# Substitutions in an antibody Fv against a Vibrio parahaemolyticus transcriptional regulator

The target is a helix-turn-helix transcriptional regulator from *Vibrio parahaemolyticus*.

Target sequence: MELSKPTKLLATGKVLELLGVSRSSLDKLGQDGKFPKPLRVVKNRNSWPDSEVRMMILVFSSDASDDVIKSKVKEIEEARKGLI

Starting Fv, with heavy (HC) and light (LC) chains each numbered sequentially: VH: EVQLQQSGAEIVRSGASVKLSCAASGFTITIYLMHWVKQRPEQGLEWIGWIFAGEDVTAYAPKFQGKATMTADTSSNTAYLQLSRLTSEDTAVYFCNGRRRLPSGNLKDYWGQGTTLTVSS VL: DVLMTQTPLSLPVSLGDQASISCRSSQSLLHSDGYSYLEWYLQKPGQSPKLLIYKVSNRFSGVPDRFSGSGSGTDFTLKISRVEAEDLGVYYCFQKSGSLRTFGGGTKLEIK

Folding the sequences together gives this model.
Amino acid sequence: MELSKPTKLLATGKVLELLGVSRSSLDKLGQDGKFPKPLRVVKNRNSWPDSEVRMMILVFSSDASDDVIKSKVKEIEEARKGLI
Amino acid sequence: EVQLQQSGAEIVRSGASVKLSCAASGFTITIYLMHWVKQRPEQGLEWIGWIFAGEDVTAYAPKFQGKATMTADTSSNTAYLQLSRLTSEDTAVYFCNGRRRLPSGNLKDYWGQGTTLTVSS
Amino acid sequence: DVLMTQTPLSLPVSLGDQASISCRSSQSLLHSDGYSYLEWYLQKPGQSPKLLIYKVSNRFSGVPDRFSGSGSGTDFTLKISRVEAEDLGVYYCFQKSGSLRTFGGGTKLEIK
């Protein structure tokens, strides 16, 4: 078994670039439960683990329904509780 | 401009192995599903599998389990298909395909030009 | 495995004709989300396959509106309202239900 790359925290700008969406579209995805909520390590600075962003890219690319997308987001956010 | 450039034609003896390459430019393979497709002479298309190099995840058609191994090298932005224990059944053109769906619903779908593999006795 | 059967195997046409190609799956392609994940590809001689239609009826970017897809369950159809010379080649249907993918056997669209 091989571990993946070390987790990096991505700022909003990098996430927008990787997803190919506007800031308002990212906010909408988050509001709709279709993208994990950001971590706030520094006040007023949103960040996301890079592995979570890549997992969501995979989920979108798999033609997943909205229900499957939302369920995956819940899984990701629940997994964070185990790490904190 | 996006391009998938596949390696050149190969002639390989039965029983050997071969490794075919698919080099991407204009996008990063770590955020695309990279598919491989086989086409035998005078026959249709067969899906081999996909690799998502960003998370080292793969899926293979049952027929190709044990026959095909998909890998990627993120530093060279290249996907690979290794075929083992070659037989005449492996003589075919092999295509790579990069596919991604954006959150907007837009699809990105790019094909390489294909690599001809000939397995000799 | 989901088997995909295309008919006819060969479809000779005159330019300007309507063409209709059938694809049948061995089991329903209807996903629990209410969509069927069925695509159509065109492969012109000497070229790689190109996506035409996804999710039964959605045209891929740059595909002319003379191409239309329809169907449900196990029976799907690709129609070309007015065949042009650039449309000639082999058409494949492709299913994406579950974790596996399967192509149909192909239909060659050619001039009479």
């Amino acid at each position: 078994m091989e571990l993946s790359k070390p987790t990096k925290l991505l700022a909003t700008g990098k996430v927008l670039e990787l997803l190919g969406v506007s800031r308002s579209s990212l906010d909408k995805l988050g509001q709709d439960g279709k993208f994990p909520k950001p971590l706030r390590v520094v006040k007023n600075r949103n960040s996301w683990p890079d592995s979570e962003v890549r997992m969501m890219i995979l989920v979108f690319s798999s033609d997943a329904s909205d229900d499957v997308i939302k369920s995956k987001v819940k899984e990701i956010e629940e997994a964070r509780k185990g790490l904190i | 401009e996006v391009q998938l450039q596949q390696s050149g034609a190969e002639i390989v003896r039965s029983g050997a192995s071969v490794k075919l390459s698919c080099a991407a430019s204009g996008f990063t393979i770590t955020i695309y599903l990279m598919h491989w497709v086989k086409q035998r002479p005078e026959q249709g298309l067969e899906w081999i599998g996909w690799i998502f190099a960003g998370e080292d995840v793969t899926a293979y058609a049952p027929k190709f389990q044990g026959k095909a191994t998909m890998t990627a090298d993120t530093s060279s932005n290249t996907a690979y298909l290794q075929l083992s224990r070659l037989t005449s059944e492996d003589t075919a053109v092999y295509f790579c395909n990069g596919r991604r769906r954006l959150p907007s619903g837009n699809l990105k779908d790019y094909w390489g030009q294909g690599t001809t593999l000939t397995v000799s006795s | 495995d989901v088997l995909m059967t295309q008919t006819p195997l060969s479809l000779p046409v005159s330019l300007g004709d309507q063409a209709s190609i059938s694809c049948r799956s061995s089991q329903s392609l209807l996903h629990s989300d209410g969509y069927s994940y069925l695509e159509w590809y065109l492969q012109k001689p000497g070229q790689s396959p190109k996506l035409l239609i996804y999710k039964v009826s959605n045209r891929f970017s740059g595909v002319p509106d003379r191409f239309s897809g329809s169907g449900s369950g196990t029976d799907f159809t690709l129609k070309i309202s007015r065949v042009e010379a650039e449309d000639l080649g082999v058409y494949y249907c492709f299913q994406k239900s579950g974790s596996l993918r399967t192509f149909g056997g192909g239909t060659k669209l050619e001039i009479k």

All structures and binding outcomes described here are computed predictions, not measurements.

## Design 1

Changing HC proline 103 to valine, in CDR-H3, is predicted to impair binding. The proline rests against a hydrophobic patch of target Leu19, Val21, Leu29 and Phe60, whereas the valine design cannot be placed reliably. Since valine is also nonpolar, the ring's shape or its restraint of the loop may be what matters.

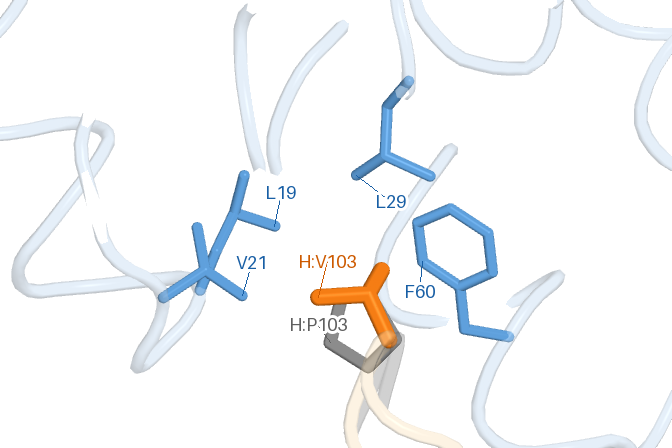
HC proline 103 (gray) to valine (orange), with target Leu19, Val21, Leu29 and Phe60 in blue. In every panel, a dashed line is a polar contact in that particular model; the description keeps to bonds found in a majority of the models.

## Design 2

In CDR-H1, HC isoleucine 31 to threonine is expected to hurt. Both side chains touch target Ile57, but the smaller, more polar threonine is probably a poorer partner for that aliphatic residue.

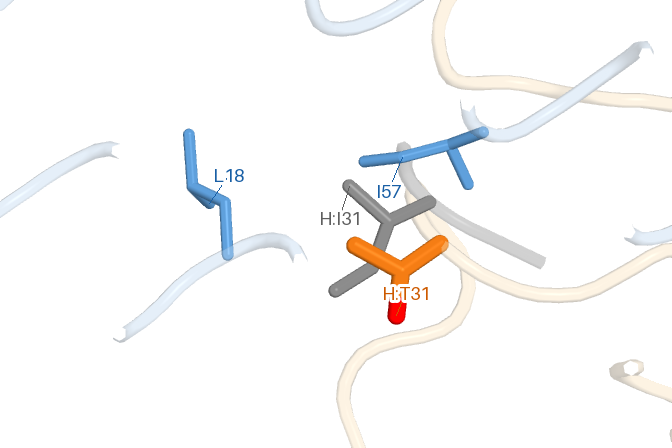
HC isoleucine 31 to threonine, with target Leu18 and Ile57.

## Design 3

LC glycine 98 to serine, in CDR-L3, is predicted to be harmless but no gain. Neither residue makes lasting contact with the target, and the starting Fv remains the incumbent.

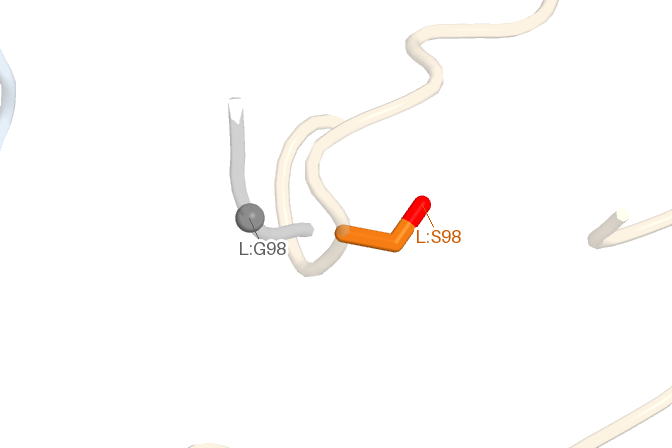
LC glycine 98 to serine, with no target residue near enough to show.

## Design 4

HC leucine 33 to tyrosine (CDR-H1) and HC leucine 107 to proline (CDR-H3) are together predicted to be very harmful. In the incumbent, HC Leu33 lies against target Leu58 and Ser61, while HC Leu107 has no consistent target partner. The new design yields no dependable pose. Tyrosine may crowd the interface or proline may distort its loop, but the effects cannot be separated.

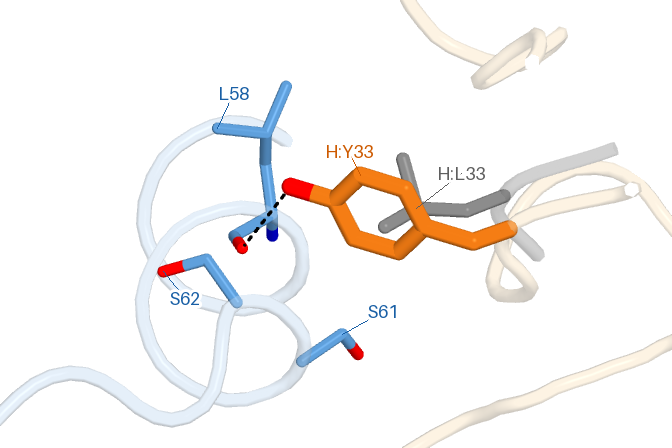
HC leucine 33 to tyrosine, with target Leu58, Ser61 and Ser62.

## Design 5

The CDR-H3 substitution HC arginine 100 to tryptophan is expected to hurt badly. Arginine donates a hydrogen bond to the backbone of target Leu18; with tryptophan, the arrangement of the complex becomes uncertain. A rigid indole probably cannot reproduce the reach of the flexible arginine.

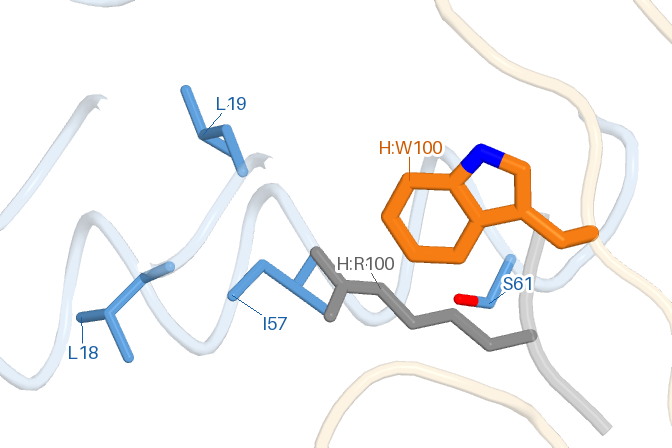
HC arginine 100 to tryptophan, with target Leu18, Leu19, Ile57 and Ser61.

## Design 6

HC phenylalanine 52 to tryptophan, in CDR-H2, is predicted to impair binding severely. The phenyl ring sits on a helical surface formed by target Arg54, Ile57 and Leu58. The tryptophan design has no reliable placement, suggesting that the larger ring fits poorly.

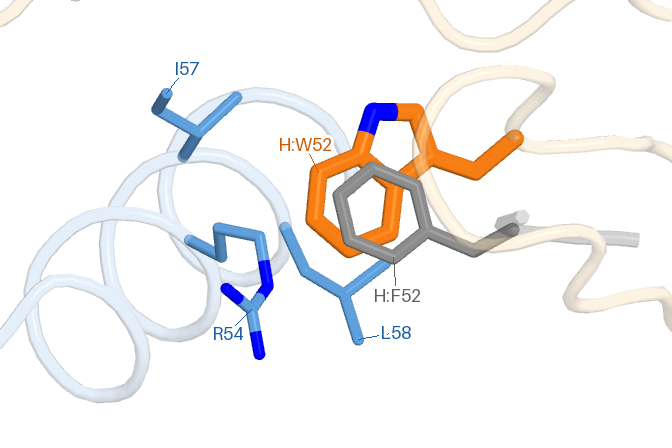
HC phenylalanine 52 to tryptophan, with target Arg54, Ile57 and Leu58.

## Design 7

Changing HC isoleucine 31 to leucine is predicted to improve binding. The side chain exchanges target Ile57 for Leu18, perhaps because branching farther from the backbone redirects its nonpolar surface. Elsewhere, HC Arg101 gains packing against target Asp63, and LC Asp33 forms a hydrogen bond to target Ser65. This design becomes the incumbent.

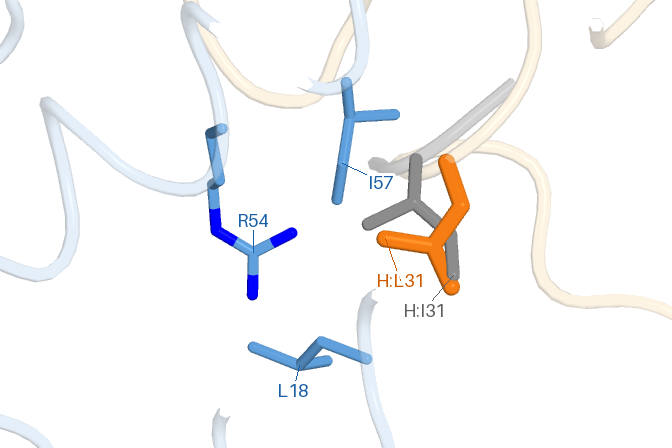
HC isoleucine 31 to leucine, with target Leu18, Arg54 and Ile57.

## Design 8

Pairing HC leucine 31 to asparagine with LC tyrosine 35 to phenylalanine (CDR-L1) is predicted to be harmful. Asparagine leaves target Leu18, hydrogen bonds to target Arg54 and touches Ile57. LC Phe35, lacking the hydroxyl, loses the tyrosine's contact with target Ser65.

The LC gains hydrogen bonds to target Asp67 and the Ser62 backbone but loses one to Ser65, and HC Arg101 leaves target Phe60. The new polar contacts apparently fail to offset the losses, although neither substitution can be blamed alone.

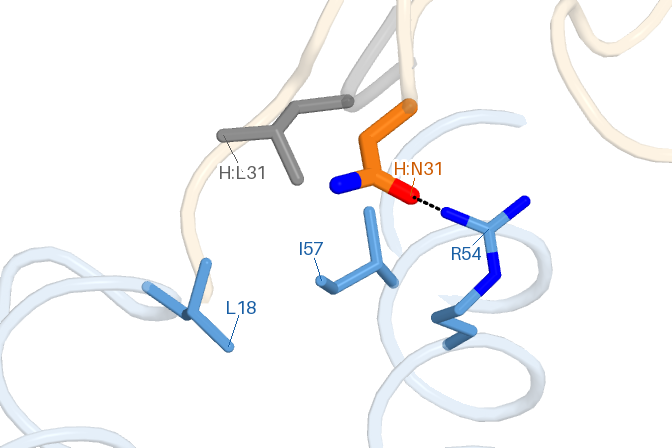
HC leucine 31 to asparagine, with target Leu18, Arg54 and Ile57.

## Design 9

HC arginine 101 to phenylalanine, in CDR-H3, is expected to hurt greatly. The backbone hydrogen bond and packing with target Ser61 survive, but the salt bridge to target Asp63 and the packing against Phe60 and Asp63 disappear. Losing the positive charge is the likely cost, despite a new contact between HC Leu33 and target Ser62.

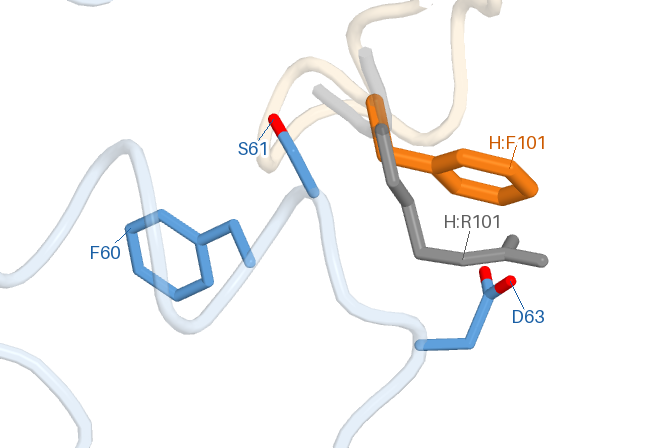
HC arginine 101 to phenylalanine, with target Phe60, Ser61 and Asp63.

## Design 10

In CDR-L3, LC serine 97 to phenylalanine is predicted to be neutral and is not retained. Neither residue steadily engages the target. HC Arg101 loses target Phe60 and LC Asp33 loses its hydrogen bond to target Ser65, suggesting that these two contacts are dispensable.

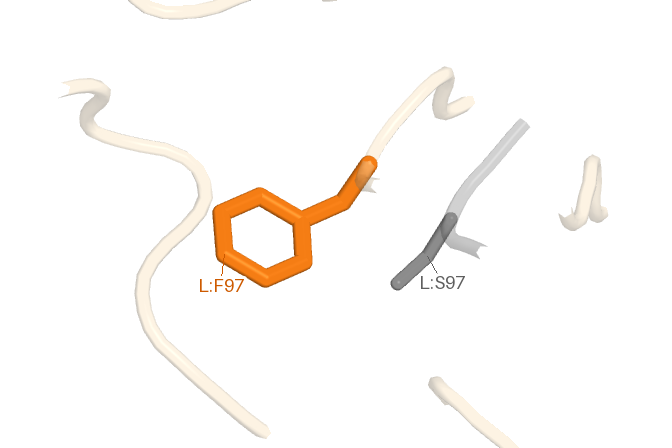
LC serine 97 to phenylalanine, with no target residue near enough to show.

## Design 11

HC leucine 102 to aspartate, in CDR-H3, is predicted to impair binding. Leucine only grazes target Leu19, and aspartate similarly brushes Leu19 and Gly20. HC Arg101 loses its packing against target Phe60 and Asp63, and the hydrogen bond from LC Asp33 to target Ser65 breaks. A carboxylate beside the hydrophobic patch may be costly to desolvate or may unsettle the loop.

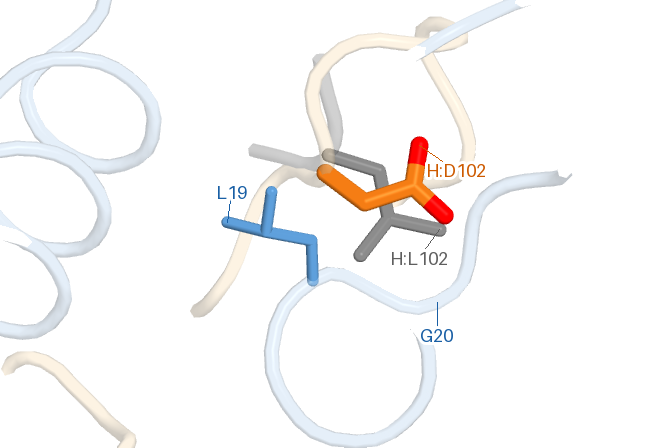
HC leucine 102 to aspartate, with target Leu19 and Gly20.

## Design 12

Together, HC proline 103 to asparagine and LC aspartate 33 to arginine (CDR-L1) are predicted to be very harmful. In the incumbent, the proline covers the hydrophobic patch and the aspartate hydrogen bonds to target Ser65. No trustworthy pose emerges for the new pair. A polar amide plausibly suits the patch poorly, but the charge reversal could also contribute.

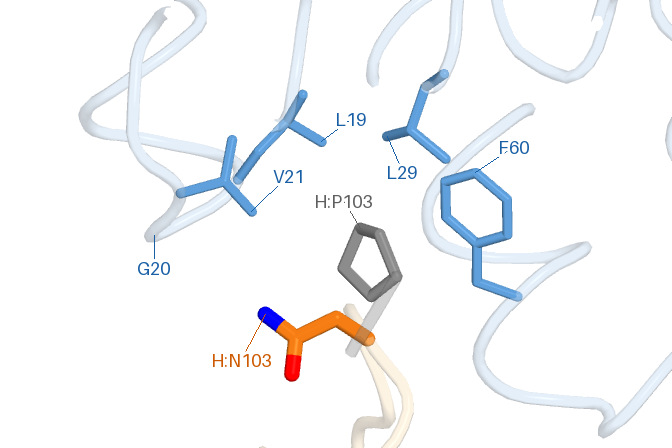
HC proline 103 to asparagine, with target Leu19, Gly20, Val21, Leu29 and Phe60.

## Design 13

The CDR-L1 substitution LC tyrosine 37 to leucine is expected to help. Both residues contact target Asp63, and the differences appear elsewhere. HC Glu55, Val57 and Arg100 gain packing against target Met55, Leu58 and Ile57, respectively. HC Arg101 gives up packing against target Phe60 and Asp63, and LC Asp33 its hydrogen bond to target Ser65. The smaller side chain may let the HC settle against the target helix. This design becomes the incumbent, carrying HC Leu31 and LC Leu37.

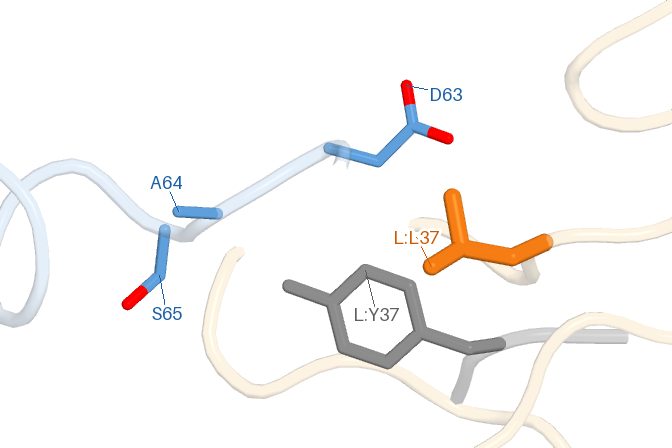
LC tyrosine 37 to leucine, with target Asp63, Ala64 and Ser65.

## Design 14

Combining HC valine 57 to isoleucine (CDR-H2) with LC aspartate 33 to isoleucine is expected to hurt. HC Val57 rests on target Leu58, whereas its larger replacement only skims target Met55 and Leu58. LC Ile33 removes a possible repulsion from target Asp66, but forfeits a hydrogen bond to that residue's backbone and contact with target Ser65. The recently gained packing by HC Glu55 and Arg100 also disappears. Either substitution could be responsible.

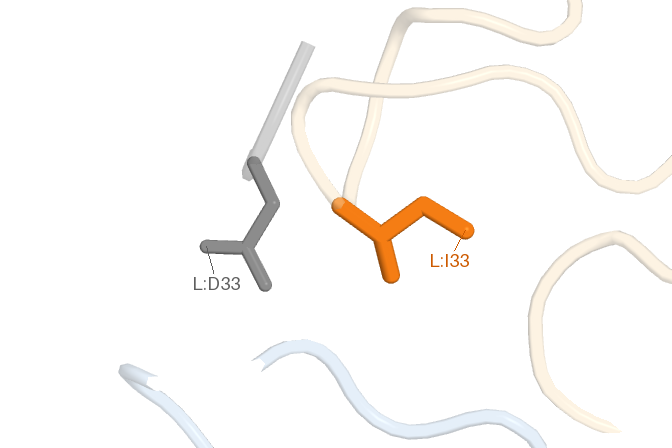
LC aspartate 33 to isoleucine, with the old binder overlaid on the new pose and no target residue near enough to show.

## Design 15

HC leucine 31 to serine with LC leucine 37 to phenylalanine is predicted to impair binding severely. Serine loses target Leu18 and scarcely reaches Ile57. Phenylalanine still touches target Asp63, against which LC Lys96 now also packs, while HC Glu55 leaves target Met55. Reduced nonpolar surface at HC 31 and restored aromatic bulk at LC 37 are both plausible causes.

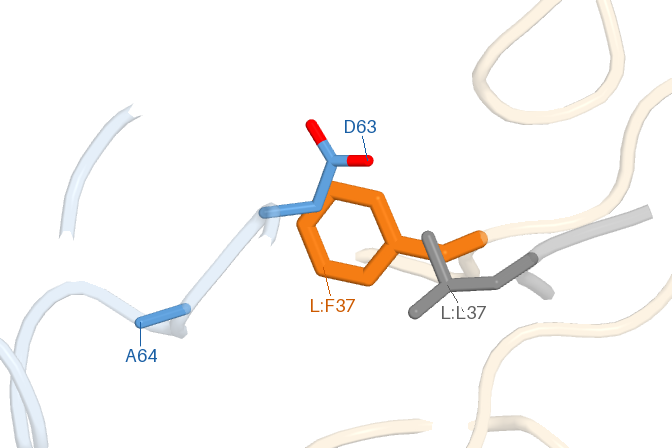
LC leucine 37 to phenylalanine, with target Asp63 and Ala64.

## Design 16

HC phenylalanine 52 to tryptophan, made on the current incumbent, is again predicted to be very harmful. This time the indole can be placed: it keeps target Arg54 and Leu58 but trades Ile57 for Met55. HC Glu55, Val57 and Arg100 all lose the packing gained in design 13, suggesting that the larger ring displaces the binder from the helix.

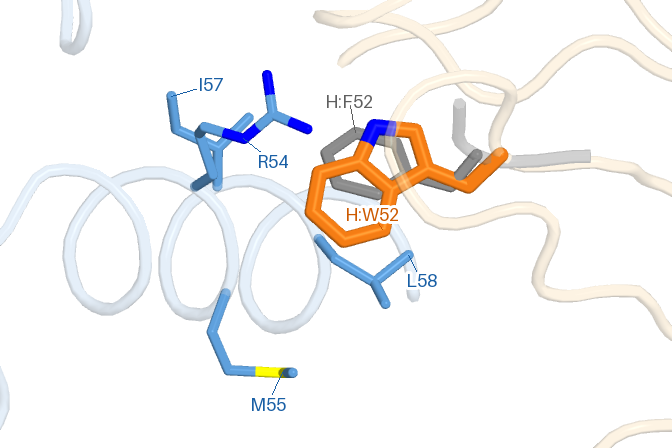
HC phenylalanine 52 to tryptophan, with target Arg54, Met55, Ile57 and Leu58.

## Design 17

HC tryptophan 50 to phenylalanine (CDR-H2) and HC arginine 100 to valine are jointly expected to hurt. The smaller ring retains only a glancing contact with target Leu58. Valine cannot make arginine's hydrogen bond to the target Leu18 backbone and merely brushes Ile57 and Ser61. HC Pro103 loses target Val21 and Leu29, although HC Leu31 and Leu102 gain target Arg54 and Leu19, respectively. Both replacements may be too small, but their shares are unresolved.

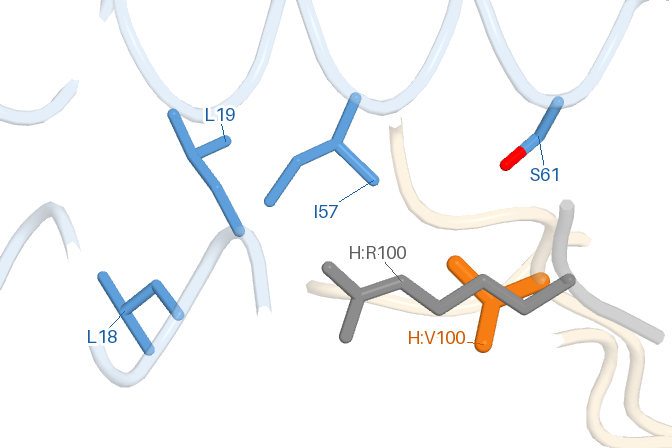
HC arginine 100 to valine, with target Leu18, Leu19, Ile57 and Ser61.

## Design 18

Pairing HC arginine 99 to asparagine (CDR-H3) with LC histidine 31 to aspartate (CDR-L1) is predicted to be helpful. The arginine has no stable target contact, and asparagine lightly touches target Ser61. Aspartate keeps histidine's packing against target Ser65 but loses its hydrogen bond to the target Asp63 backbone. These contacts do not explain the gain, and neither substitution can be credited alone. Both are retained.

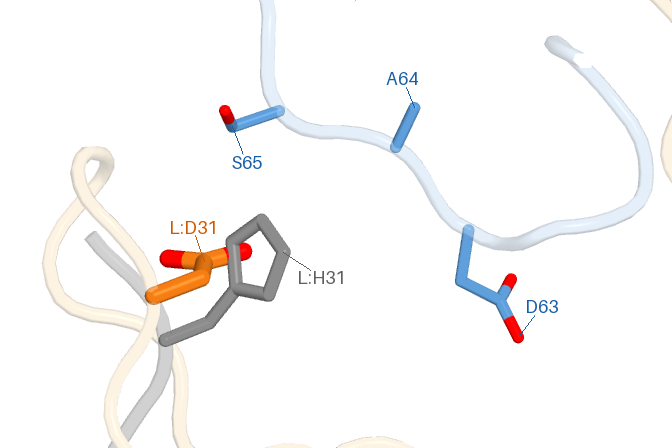
LC histidine 31 to aspartate, with target Asp63, Ala64 and Ser65.

## Final design

Design 18 is the best overall and is predicted to bind far better than the starting Fv. It carries HC isoleucine 31 to leucine, HC arginine 99 to asparagine, LC histidine 31 to aspartate and LC tyrosine 37 to leucine, and its interface is modelled with confidence.

Final sequence: VH: EVQLQQSGAEIVRSGASVKLSCAASGFTITLYLMHWVKQRPEQGLEWIGWIFAGEDVTAYAPKFQGKATMTADTSSNTAYLQLSRLTSEDTAVYFCNGNRRLPSGNLKDYWGQGTTLTVSS VL: DVLMTQTPLSLPVSLGDQASISCRSSQSLLDSDGYSLLEWYLQKPGQSPKLLIYKVSNRFSGVPDRFSGSGSGTDFTLKISRVEAEDLGVYYCFQKSGSLRTFGGGTKLEIK

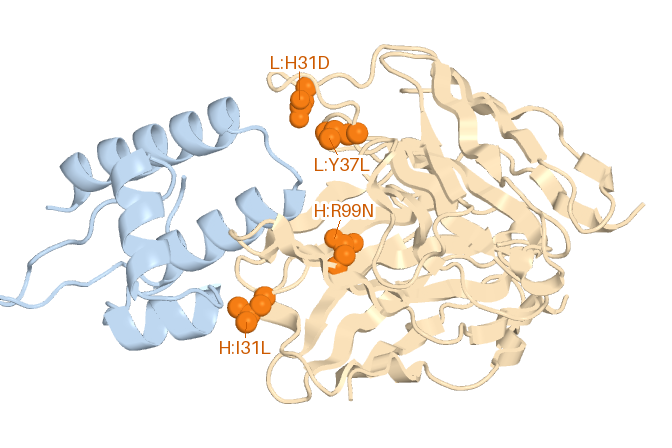
The final complex, with the target pale blue, the binder pale orange and side chains that differ from the start as orange spheres.

## What the predictions favor

On the target's helical surface, the predictions favor closely fitted nonpolar side chains: HC Phe52 against target Arg54, Ile57 and Leu58, HC Leu31 against target Leu18, and HC Pro103 against target Val21, Leu29 and Phe60. HC Trp50 and Leu33 add packing, though each is varied only alongside another substitution.

Complementary charges surround this packing. HC Arg101 and LC Lys96 form salt bridges with target Asp63, while HC Glu55 and Asp56 pair with target Arg54 and Lys5, respectively; of these, only HC Arg101 is tested directly. Arginine is also favored at HC 100, where it reaches the target Leu18 backbone. In CDR-L1, leucine is preferred to tyrosine at LC 37, and the small polar LC Asp31, Ser32 and Asp33 meet the target around Ser65 and Asp66.

The predictions most strongly disfavor tryptophan at HC 52 or 100 and phenylalanine at HC 101. They also argue against polar residues at HC 31, aspartate at HC 102 and replacing HC Pro103. The substitutions tried at LC 97 and 98, which make no lasting target contact, offer no predicted benefit.